# Fitting a minibinder to riboflavin kinase

This site on riboflavin kinase poses a problem of mixed chemistry. It offers a helix rich in aliphatic side chains, a loop bearing aromatic rings, and strands where nonpolar and charged groups lie close together. A binder has to cover the greasy surfaces without leaving buried polar groups short of partners.

Target sequence: MSDTFEILNRRLKTSPFMVQGEVVKGFGRGSKELGIPTANFPEIVVKDIPSELSAGVYYGWSRVDNGEIYKMVLSIGWNPFYKNEKKSMETHILHEFDSDFYGSTLRIVMTGYIRPELNFGSLTELVDAIKNDIAIAQSSLEKSDHISHRFLEFIQKEI

Starting binder, 65 residues: SWKDIDLHELSESEKRDVLEEVRKELMKIVRKQGDPPLFPFAMSNLSPNILKQFAFRVRQKRARQ

Structure prediction before any mutation:
Amino acid sequence: MSDTFEILNRRLKTSPFMVQGEVVKGFGRGSKELGIPTANFPEIVVKDIPSELSAGVYYGWSRVDNGEIYKMVLSIGWNPFYKNEKKSMETHILHEFDSDFYGSTLRIVMTGYIRPELNFGSLTELVDAIKNDIAIAQSSLEKSDHISHRFLEFIQKEI
Amino acid sequence: SWKDIDLHELSESEKRDVLEEVRKELMKIVRKQGDPPLFPFAMSNLSPNILKQFAFRVRQKRARQ
């Protein structure tokens, strides 16, 4: 049976992306500005994003420390405030946590692709697009019957 | 005008104010639509023109103070 790794190869041009790192505050902003926590990796981790992974919106699985495994939506893009073309990577865990978790260990497994990066001309369009991204991620992950043993071992291992 | 704003030349405090204003407006839209508060925020998906418009208003507020 094909594993998640093979499914990603059909949808992505690169090997599946698995990342572990400490949760830090988002690039260029504080985590408490809206009371909505984000799950961001340190810049050194973001710099290691394979060049084959284009800017865009992806989906997969995530885990904070040894907690529950949740679906996630991942945005890879460019920071508009800086000339030096710094990549951004923003993990959006599809679960409401009781508090922020800065300093915790985050693991993610990227299993699929939703769309390229788009420049929306209004906030309403952005909100609507993100809601659609979430719906696609939820549907796609619910249809996935198999995860490769490598991915399963990575995300399920106690740390 | 807002079209003359250079996003790369904003101060760090200006960048924070722009982000705060964008997030406030996003949350108004999310609340009006009745969506849950678990709303991911991805600044890389906004047109630079939208960010310039917010930056222009941030500077106008500061000039009046």
């Amino acid at each position: 049976m094909s594993d998640t790794f093979e499914i990603l190869n059909r949808r992505l041009k690169t090997s599946p992306f698995m990342v572990q790192g400490e949760v830090v505050k988002g690039f260029g902003r504080g985590s408490k500005e809206l009371g909505i926590p984000t799950a961001n990796f340190p810049e050194i981790v973001v710099k290691d994003i394979p060049s084959e992974l284009s800017a865009g919106v992806y989906y997969g699985w995530s885990r904070v420390d040894n907690g529950e495994i949740y679906k996630m939506v991942l945005s890879i893009g460019w920071n508009p405030f800086y000339k030096n073309e710094k990549k951004s990577m923003e993990t959006h865990i599809l679960h409401e946590f009781d508090s922020d978790f800065y300093g915790s260990t985050l693991r993610i497994v990227m299993t699929g692709y939703i769309r390229p990066e788009l420049n929306f001309g209004s906030l309403t369009e952005l909100v609507d697009a993100i809601k659609n991204d979430i719906a696609i991620a939820q549907s796609s992950l619910e249809k996935s019957d198999h995860i490769s043993h490598r991915f399963l071992e990575f995300i399920q291992k106690e740390i | 005008s807002w079209k003359d704003i250079d996003l790369h030349e904003l101060s760090e405090s200006e960048k924070r104010d722009v982000l705060e204003e964008v997030r406030k407006e996003l949350m108004k839209i999310v609340r009006k639509q009745g969506d849950p508060p678990l709303f991911p925020f991805a600044m890389s998906n906004l047109s630079p023109n939208i960010l310039k418009q917010f930056a222009f208003r941030v500077r106008q507020k500061r000039a009046r103070q």

None of these binders was made or tested, and all structures and outcomes are computed predictions. Each trial changed the current lead, initially the starting binder, and was compared with it.

## 1. Histidine 8 to glutamate

The variant ranked about level with the current lead, which was retained. The binder's loop histidine had rested against target Phe81, Tyr82 and Lys83, whereas glutamate found no lasting partner. The histidine contacts apparently contributed little.

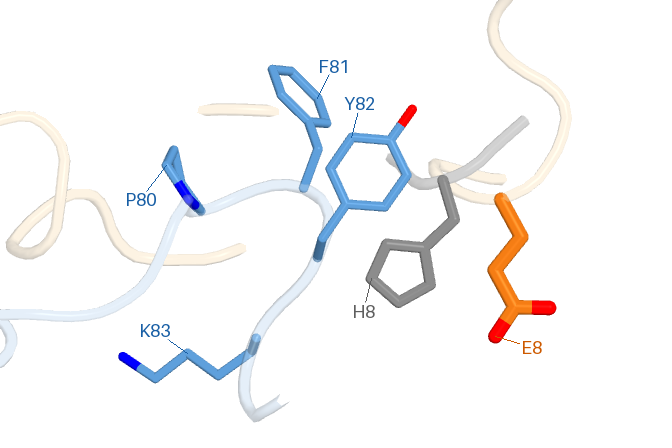
Histidine 8 to glutamate near target Pro80 through Lys83, with the old side chain gray, the new one orange and target residues blue. In every panel, a dashed line is a polar contact in that particular model; a bond that most other predictions lack is treated as absent in the text.

## 2. Aspartate 35 to lysine

Predicted binding hardly moved, and aspartate stayed. Reversing this loop charge removed a salt bridge to target Lys131. New contacts elsewhere, including hydrogen bonds from binder Ser47 to target Asn119 and Phe120, may have compensated.

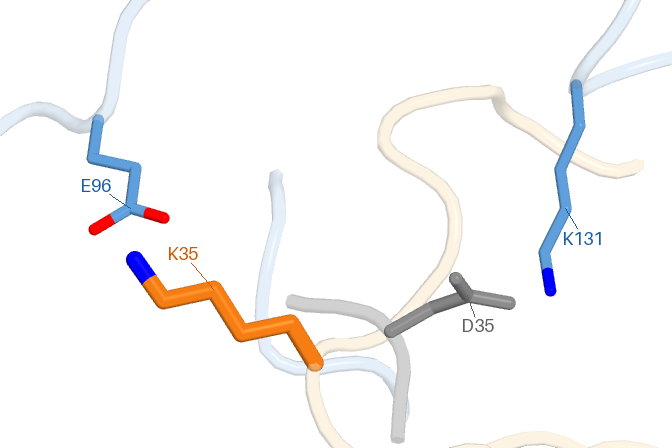
Aspartate 35 to lysine, with target Glu96 and Lys131.

## 3. Glutamate 12 to lysine, asparagine 45 to glutamate, isoleucine 50 to glutamate

Together these left the ranking essentially unchanged and were not kept. Binder position 12 lost its hydrogen bond to target Tyr82, while Glu50 reached target Ser122 as well as Gly121. Binder Glu45 formed a salt bridge with target Arg115 and preserved the backbone pairing with Phe120. Gains and losses may have cancelled.

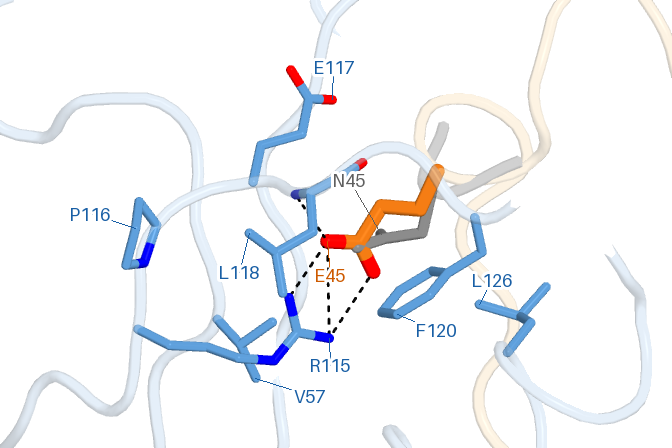
Asparagine 45 to glutamate, with target Arg115, Glu117, Leu118 and Phe120.

## 4. Leucine 10 to glutamate

This variant ranked far lower. The loop leucine had lain against target Phe81, and with glutamate the binder could not be placed reliably. A carboxylate is presumably a poor substitute for hydrocarbon beside that ring.

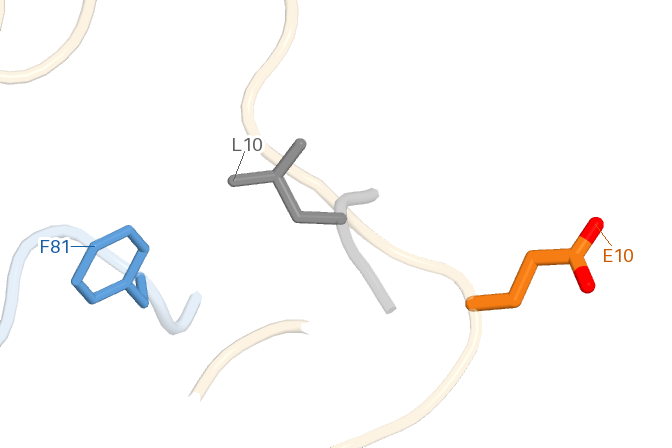
Leucine 10 to glutamate, overlaid on the earlier pose beside target Phe81.

## 5. Histidine 8 to tryptophan

Predicted to bind better, this design became the current lead. Tryptophan preserved the contacts with target Phe81, Tyr82 and Lys83 and added a hydrogen bond to the Pro80 backbone. An indole offers both a broad face and a hydrogen-bond donor, which may have suited the loop in this design.

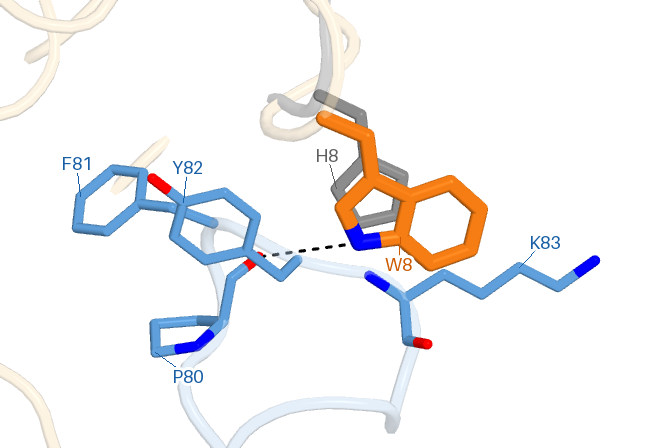
Histidine 8 to tryptophan, with target Pro80, Phe81, Tyr82 and Lys83.

## 6. Tryptophan 8 to leucine

A weaker binder was predicted, so tryptophan remained. Leucine maintained neither the hydrogen bond nor the packing against the target's aromatic loop, suggesting that hydrophobicity alone was insufficient here.

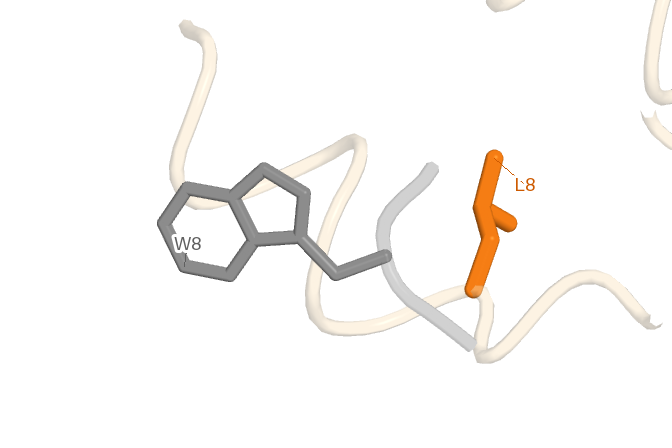
Tryptophan 8 to leucine, with the old binder overlaid on the new pose and no target residue near enough to draw.

## 7. Tryptophan 8 to serine, arginine 16 to threonine, alanine 42 to arginine

The combination ranked lower. Binder Ser8 touched only target Lys83, and Thr16 lost a glancing contact with target Gly28. In the binder's second helix, Arg42 lay against target Thr38, whereas the alanine backbone had hydrogen-bonded to target Glu90. The whole binder also shifted, and no single change could be blamed.

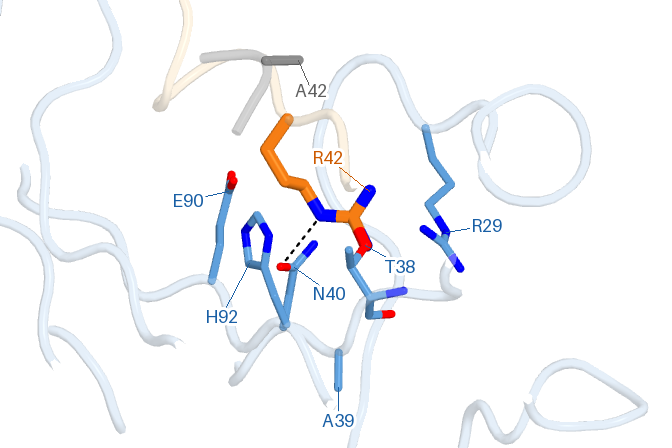
Alanine 42 to arginine, with target Arg29, Thr38, Glu90 and His92.

## 8. Arginine 31 to asparagine

This design was predicted to bind worse. Arginine, in the binder's first helix, had only grazed target Leu34, and asparagine made no persistent contact. That small local difference does not explain the result.

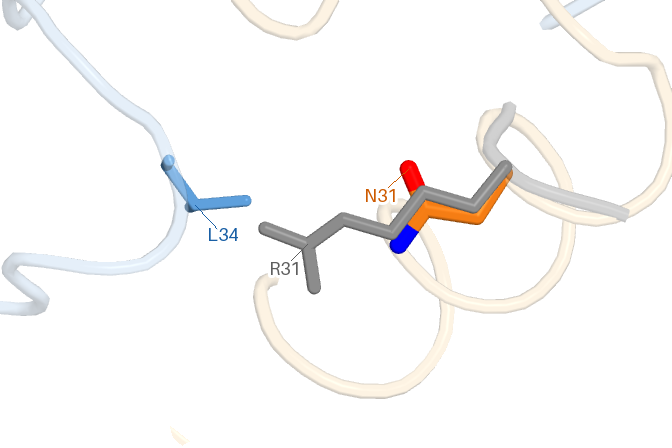
Arginine 31 to asparagine, with target Leu34.

## 9. Phenylalanine 41 to aspartate

Aspartate ranked lower. From the binder's second helix, phenylalanine had nestled among target Val57, Val73, Leu74, Ser75, Glu90 and Ile130. Aspartate instead formed a salt bridge with target Arg29, which probably could not repay the loss of so much nonpolar packing.

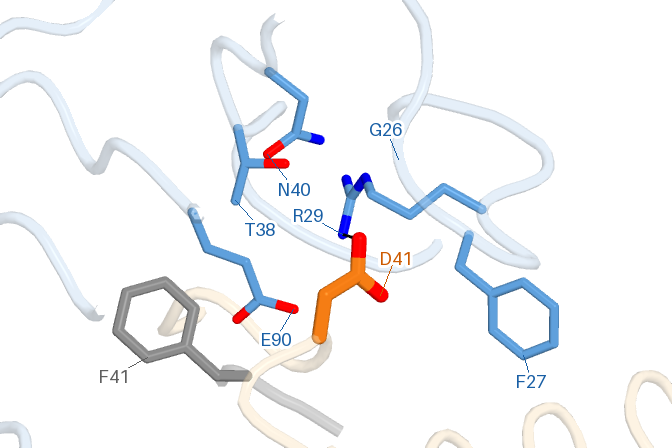
Phenylalanine 41 to aspartate near target Phe27, Arg29 and Glu90, with the old binder overlaid on the new pose.

## 10. Alanine 42 to valine, methionine 43 to leucine, isoleucine 50 to tryptophan

The result was expected to be a much weaker binder. Binder Val42 met target Leu126 and Ile130, and Trp50 added contact with target Ser122. However, binder positions 42 and 43 both lost their backbone hydrogen bonds to target Glu90, and leucine kept only Phe27 among methionine's target partners. The new shapes may have unseated the second helix, though their effects cannot be separated.

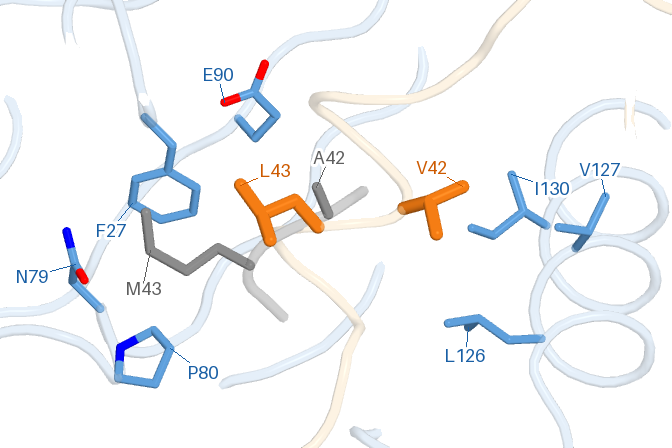
Methionine 43 to leucine and alanine 42 to valine, with target Phe27, Glu90, Leu126 and Ile130.

## 11. Lysine 15 to aspartate

The ranking fell sharply. Lysine, in the binder's first helix, had lain along target Phe81 and Tyr82 and hydrogen-bonded to the latter. No dependable placement emerged for the variant. Short, negative aspartate plausibly replaced neither lysine's hydrocarbon stem nor its amine.

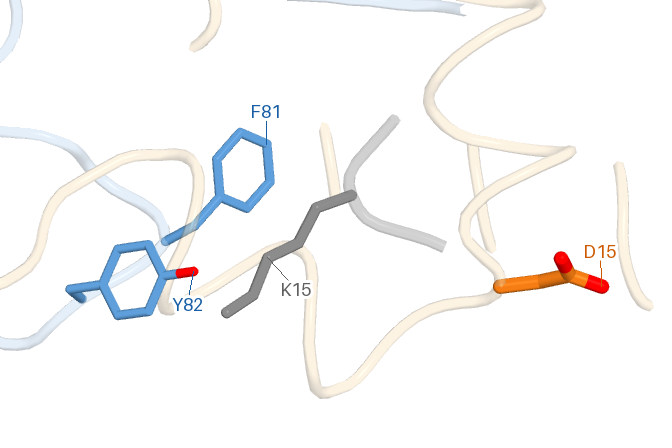
Lysine 15 to aspartate, overlaid on the earlier pose beside target Phe81 and Tyr82.

## 12. Arginine 23 to methionine

This change ranked higher and joined Trp8 in the current lead. The first-helix position gave up a hydrogen bond to the target Phe27 backbone but still touched Leu34. A nonpolar neighbor may have suited that leucine, although contacts also changed elsewhere, including a new hydrogen bond from binder Ser44 to target Glu117.

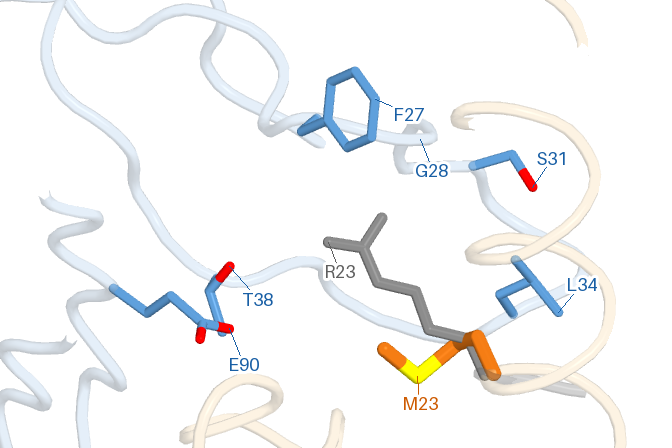
Arginine 23 to methionine, with target Phe27, Gly28 and Leu34.

## 13. Glutamate 25 to aspartate

The shorter acid was predicted to bind worse. Both residues merely brushed target Leu123 from the first helix, so local contacts give no explanation. Farther away, binder Leu26 lost target Leu126, and binder Leu38 and Phe39 changed partners.

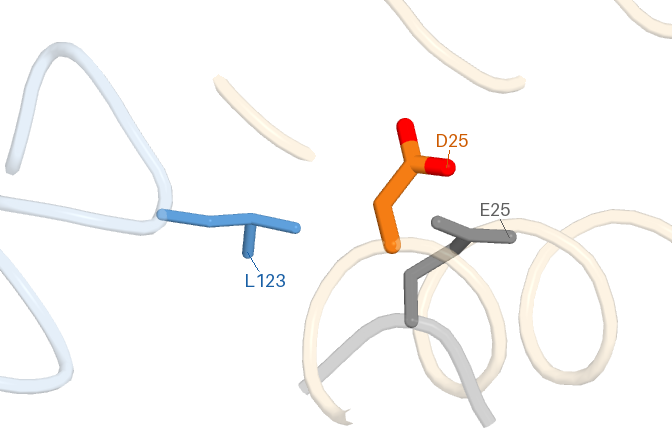
Glutamate 25 to aspartate, with target Leu123.

## 14. Asparagine 45 to glutamine

Lengthening this second-helix amide lowered the ranking. Asparagine had hydrogen-bonded to target Arg115 and the Leu118 backbone, while its own backbone paired with that of target Phe120. Glutamine kept only the Arg115 bond and leaned on target Leu126. Its extra methylene may have spoiled the fit, but equally long glutamate had made both backbone bonds in trial 3, so length is unlikely to be the whole reason.

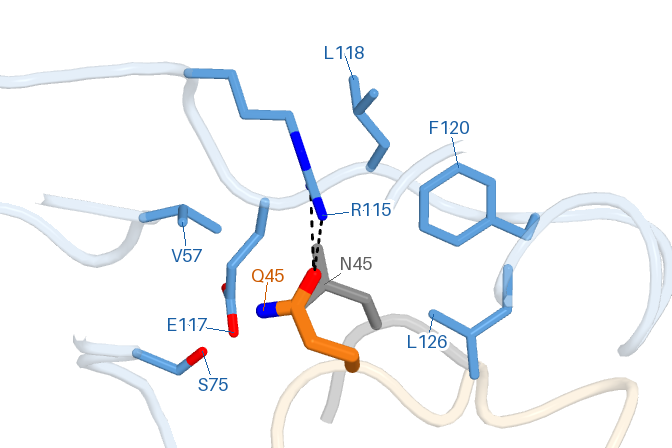
Asparagine 45 to glutamine, with target Arg115, Leu118, Phe120 and Leu126.

## 15. Phenylalanine 41 to aspartate

Repeated with binder Met23 present, this change again gave weaker predicted binding. The ring had contacted target Val73, Glu90, His92, Ile130 and Ile134. Aspartate retained only Glu90, probably adding charge repulsion to the lost packing. The backbone bonds from binder Ala42 and Met43 to that glutamate also disappeared.

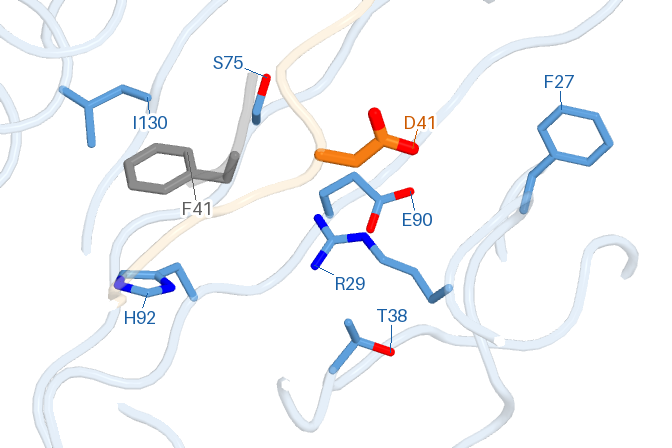
Phenylalanine 41 to aspartate, with target Glu90, His92 and Ile130.

## 16. Asparagine 45 to threonine

Threonine ranked lower. It made none of asparagine's hydrogen bonds and only skimmed target Ser75, Phe120, Leu126 and Ile130. The short, branched side chain seemed unable to reach the same partners.

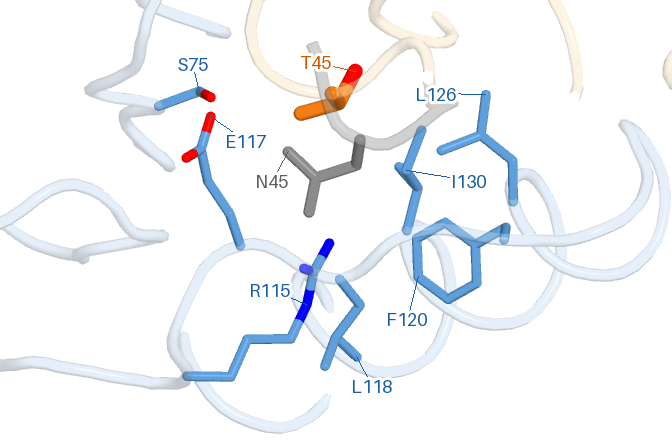
Asparagine 45 to threonine, with target Ser75, Arg115, Leu118 and Phe120.

## 17. Tryptophan 8 to serine

Predicted binding was about the same, and the current lead kept tryptophan. Serine touched target Lys83 but lost Pro80, Phe81 and Tyr82. The contacts do not explain this tolerance. Perhaps tryptophan's advantage depended on the rest of the binder, which now carried Met23.

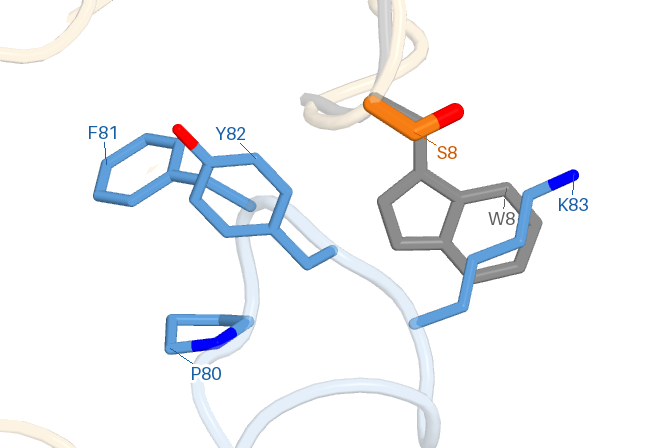
Tryptophan 8 to serine, with target Pro80 through Lys83.

## 18. Methionine 23 to arginine, glutamate 25 to aspartate, serine 44 to alanine

Expected to be a stronger binder, this design became the current lead. The binder shifted on the target, its restored Arg23 hydrogen-bonding to the target Gly35 backbone where methionine had touched Leu34. Binder Asp25 still only grazed target Leu123. In the second helix, Ala44 settled against target Glu90, replacing serine's contacts with Gly77 and Glu117.

Arg23 and Asp25 had each been the poorer option in single comparisons. That makes alanine a tempting explanation, but it was never tried alone, so the gain belongs to the combination.

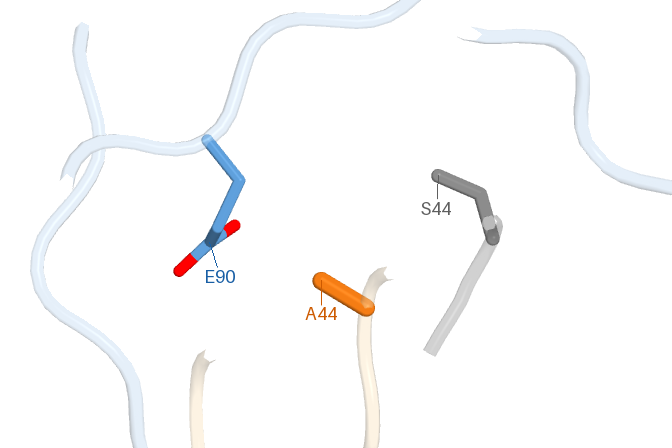
Serine 44 to alanine beside target Glu90, with the old binder overlaid on the new pose.

## 19. Alanine 44 to asparagine

This variant was predicted to bind far worse, and alanine stayed. Asparagine exchanged the contact with target Glu90 for one with Gly77 and hydrogen bonds to Ser75 and Ser88. The binder moved, separating its Lys15 from target Tyr82 and its Val22 from target Leu123. Accommodating the larger polar group may have cost more than the new bonds returned.

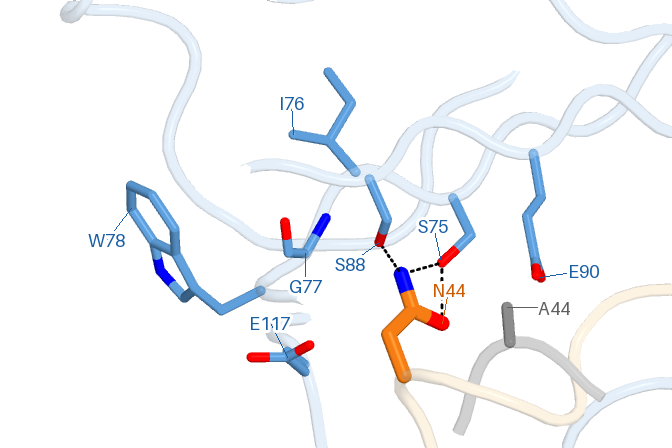
Alanine 44 to asparagine near target Ser75, Gly77, Ser88 and Glu90, with the old binder overlaid on the new pose.

## The final design

The best design was that of trial 18, which ranked far higher than the start and had a confidently predicted interface. Its net changes were histidine 8 to tryptophan, glutamate 25 to aspartate and serine 44 to alanine.

Final sequence: SWKDIDLWELSESEKRDVLEEVRKDLMKIVRKQGDPPLFPFAMANLSPNILKQFAFRVRQKRARQ

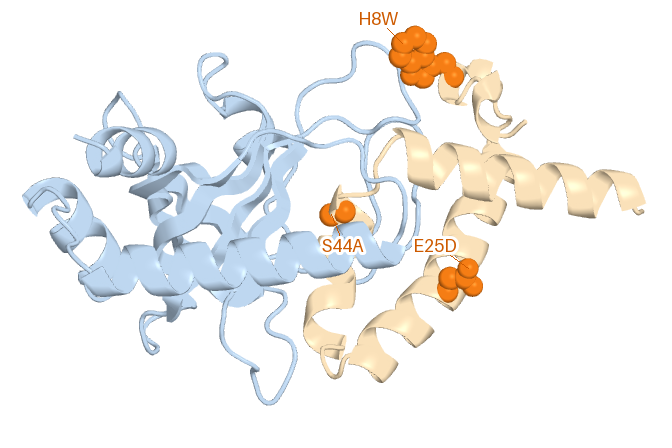
The final complex, with the target pale blue, the binder pale orange and side chains that differ from the start as orange spheres.

## What this target wants from a binder

At the target's aromatic loop, the predictions favored nonpolar binder Leu10 against Phe81 and long, positive Lys15 along Phe81 and Tyr82. An acid at either binder position was heavily penalized. Tryptophan was preferred to histidine or leucine at binder position 8, although serine matched it in one setting.

Between the target's strands and helix, the predictions favored a nonpolar ring at binder position 41, small alanine over asparagine at 44, and asparagine over glutamine or threonine at 45. In the final pose, that asparagine hydrogen-bonded to target Ser75 instead of its earlier partners. Binder Val22, Leu26, Ile29, Ile50 and Phe54 supplied nonpolar cover around target Leu123, though none was varied alone.

Overall, the predictions favored preserving nonpolar packing, keeping aspartate at position 41 away from target Glu90, and avoiding new hydrogen bonds or salt bridges that come at the expense of the surrounding fit.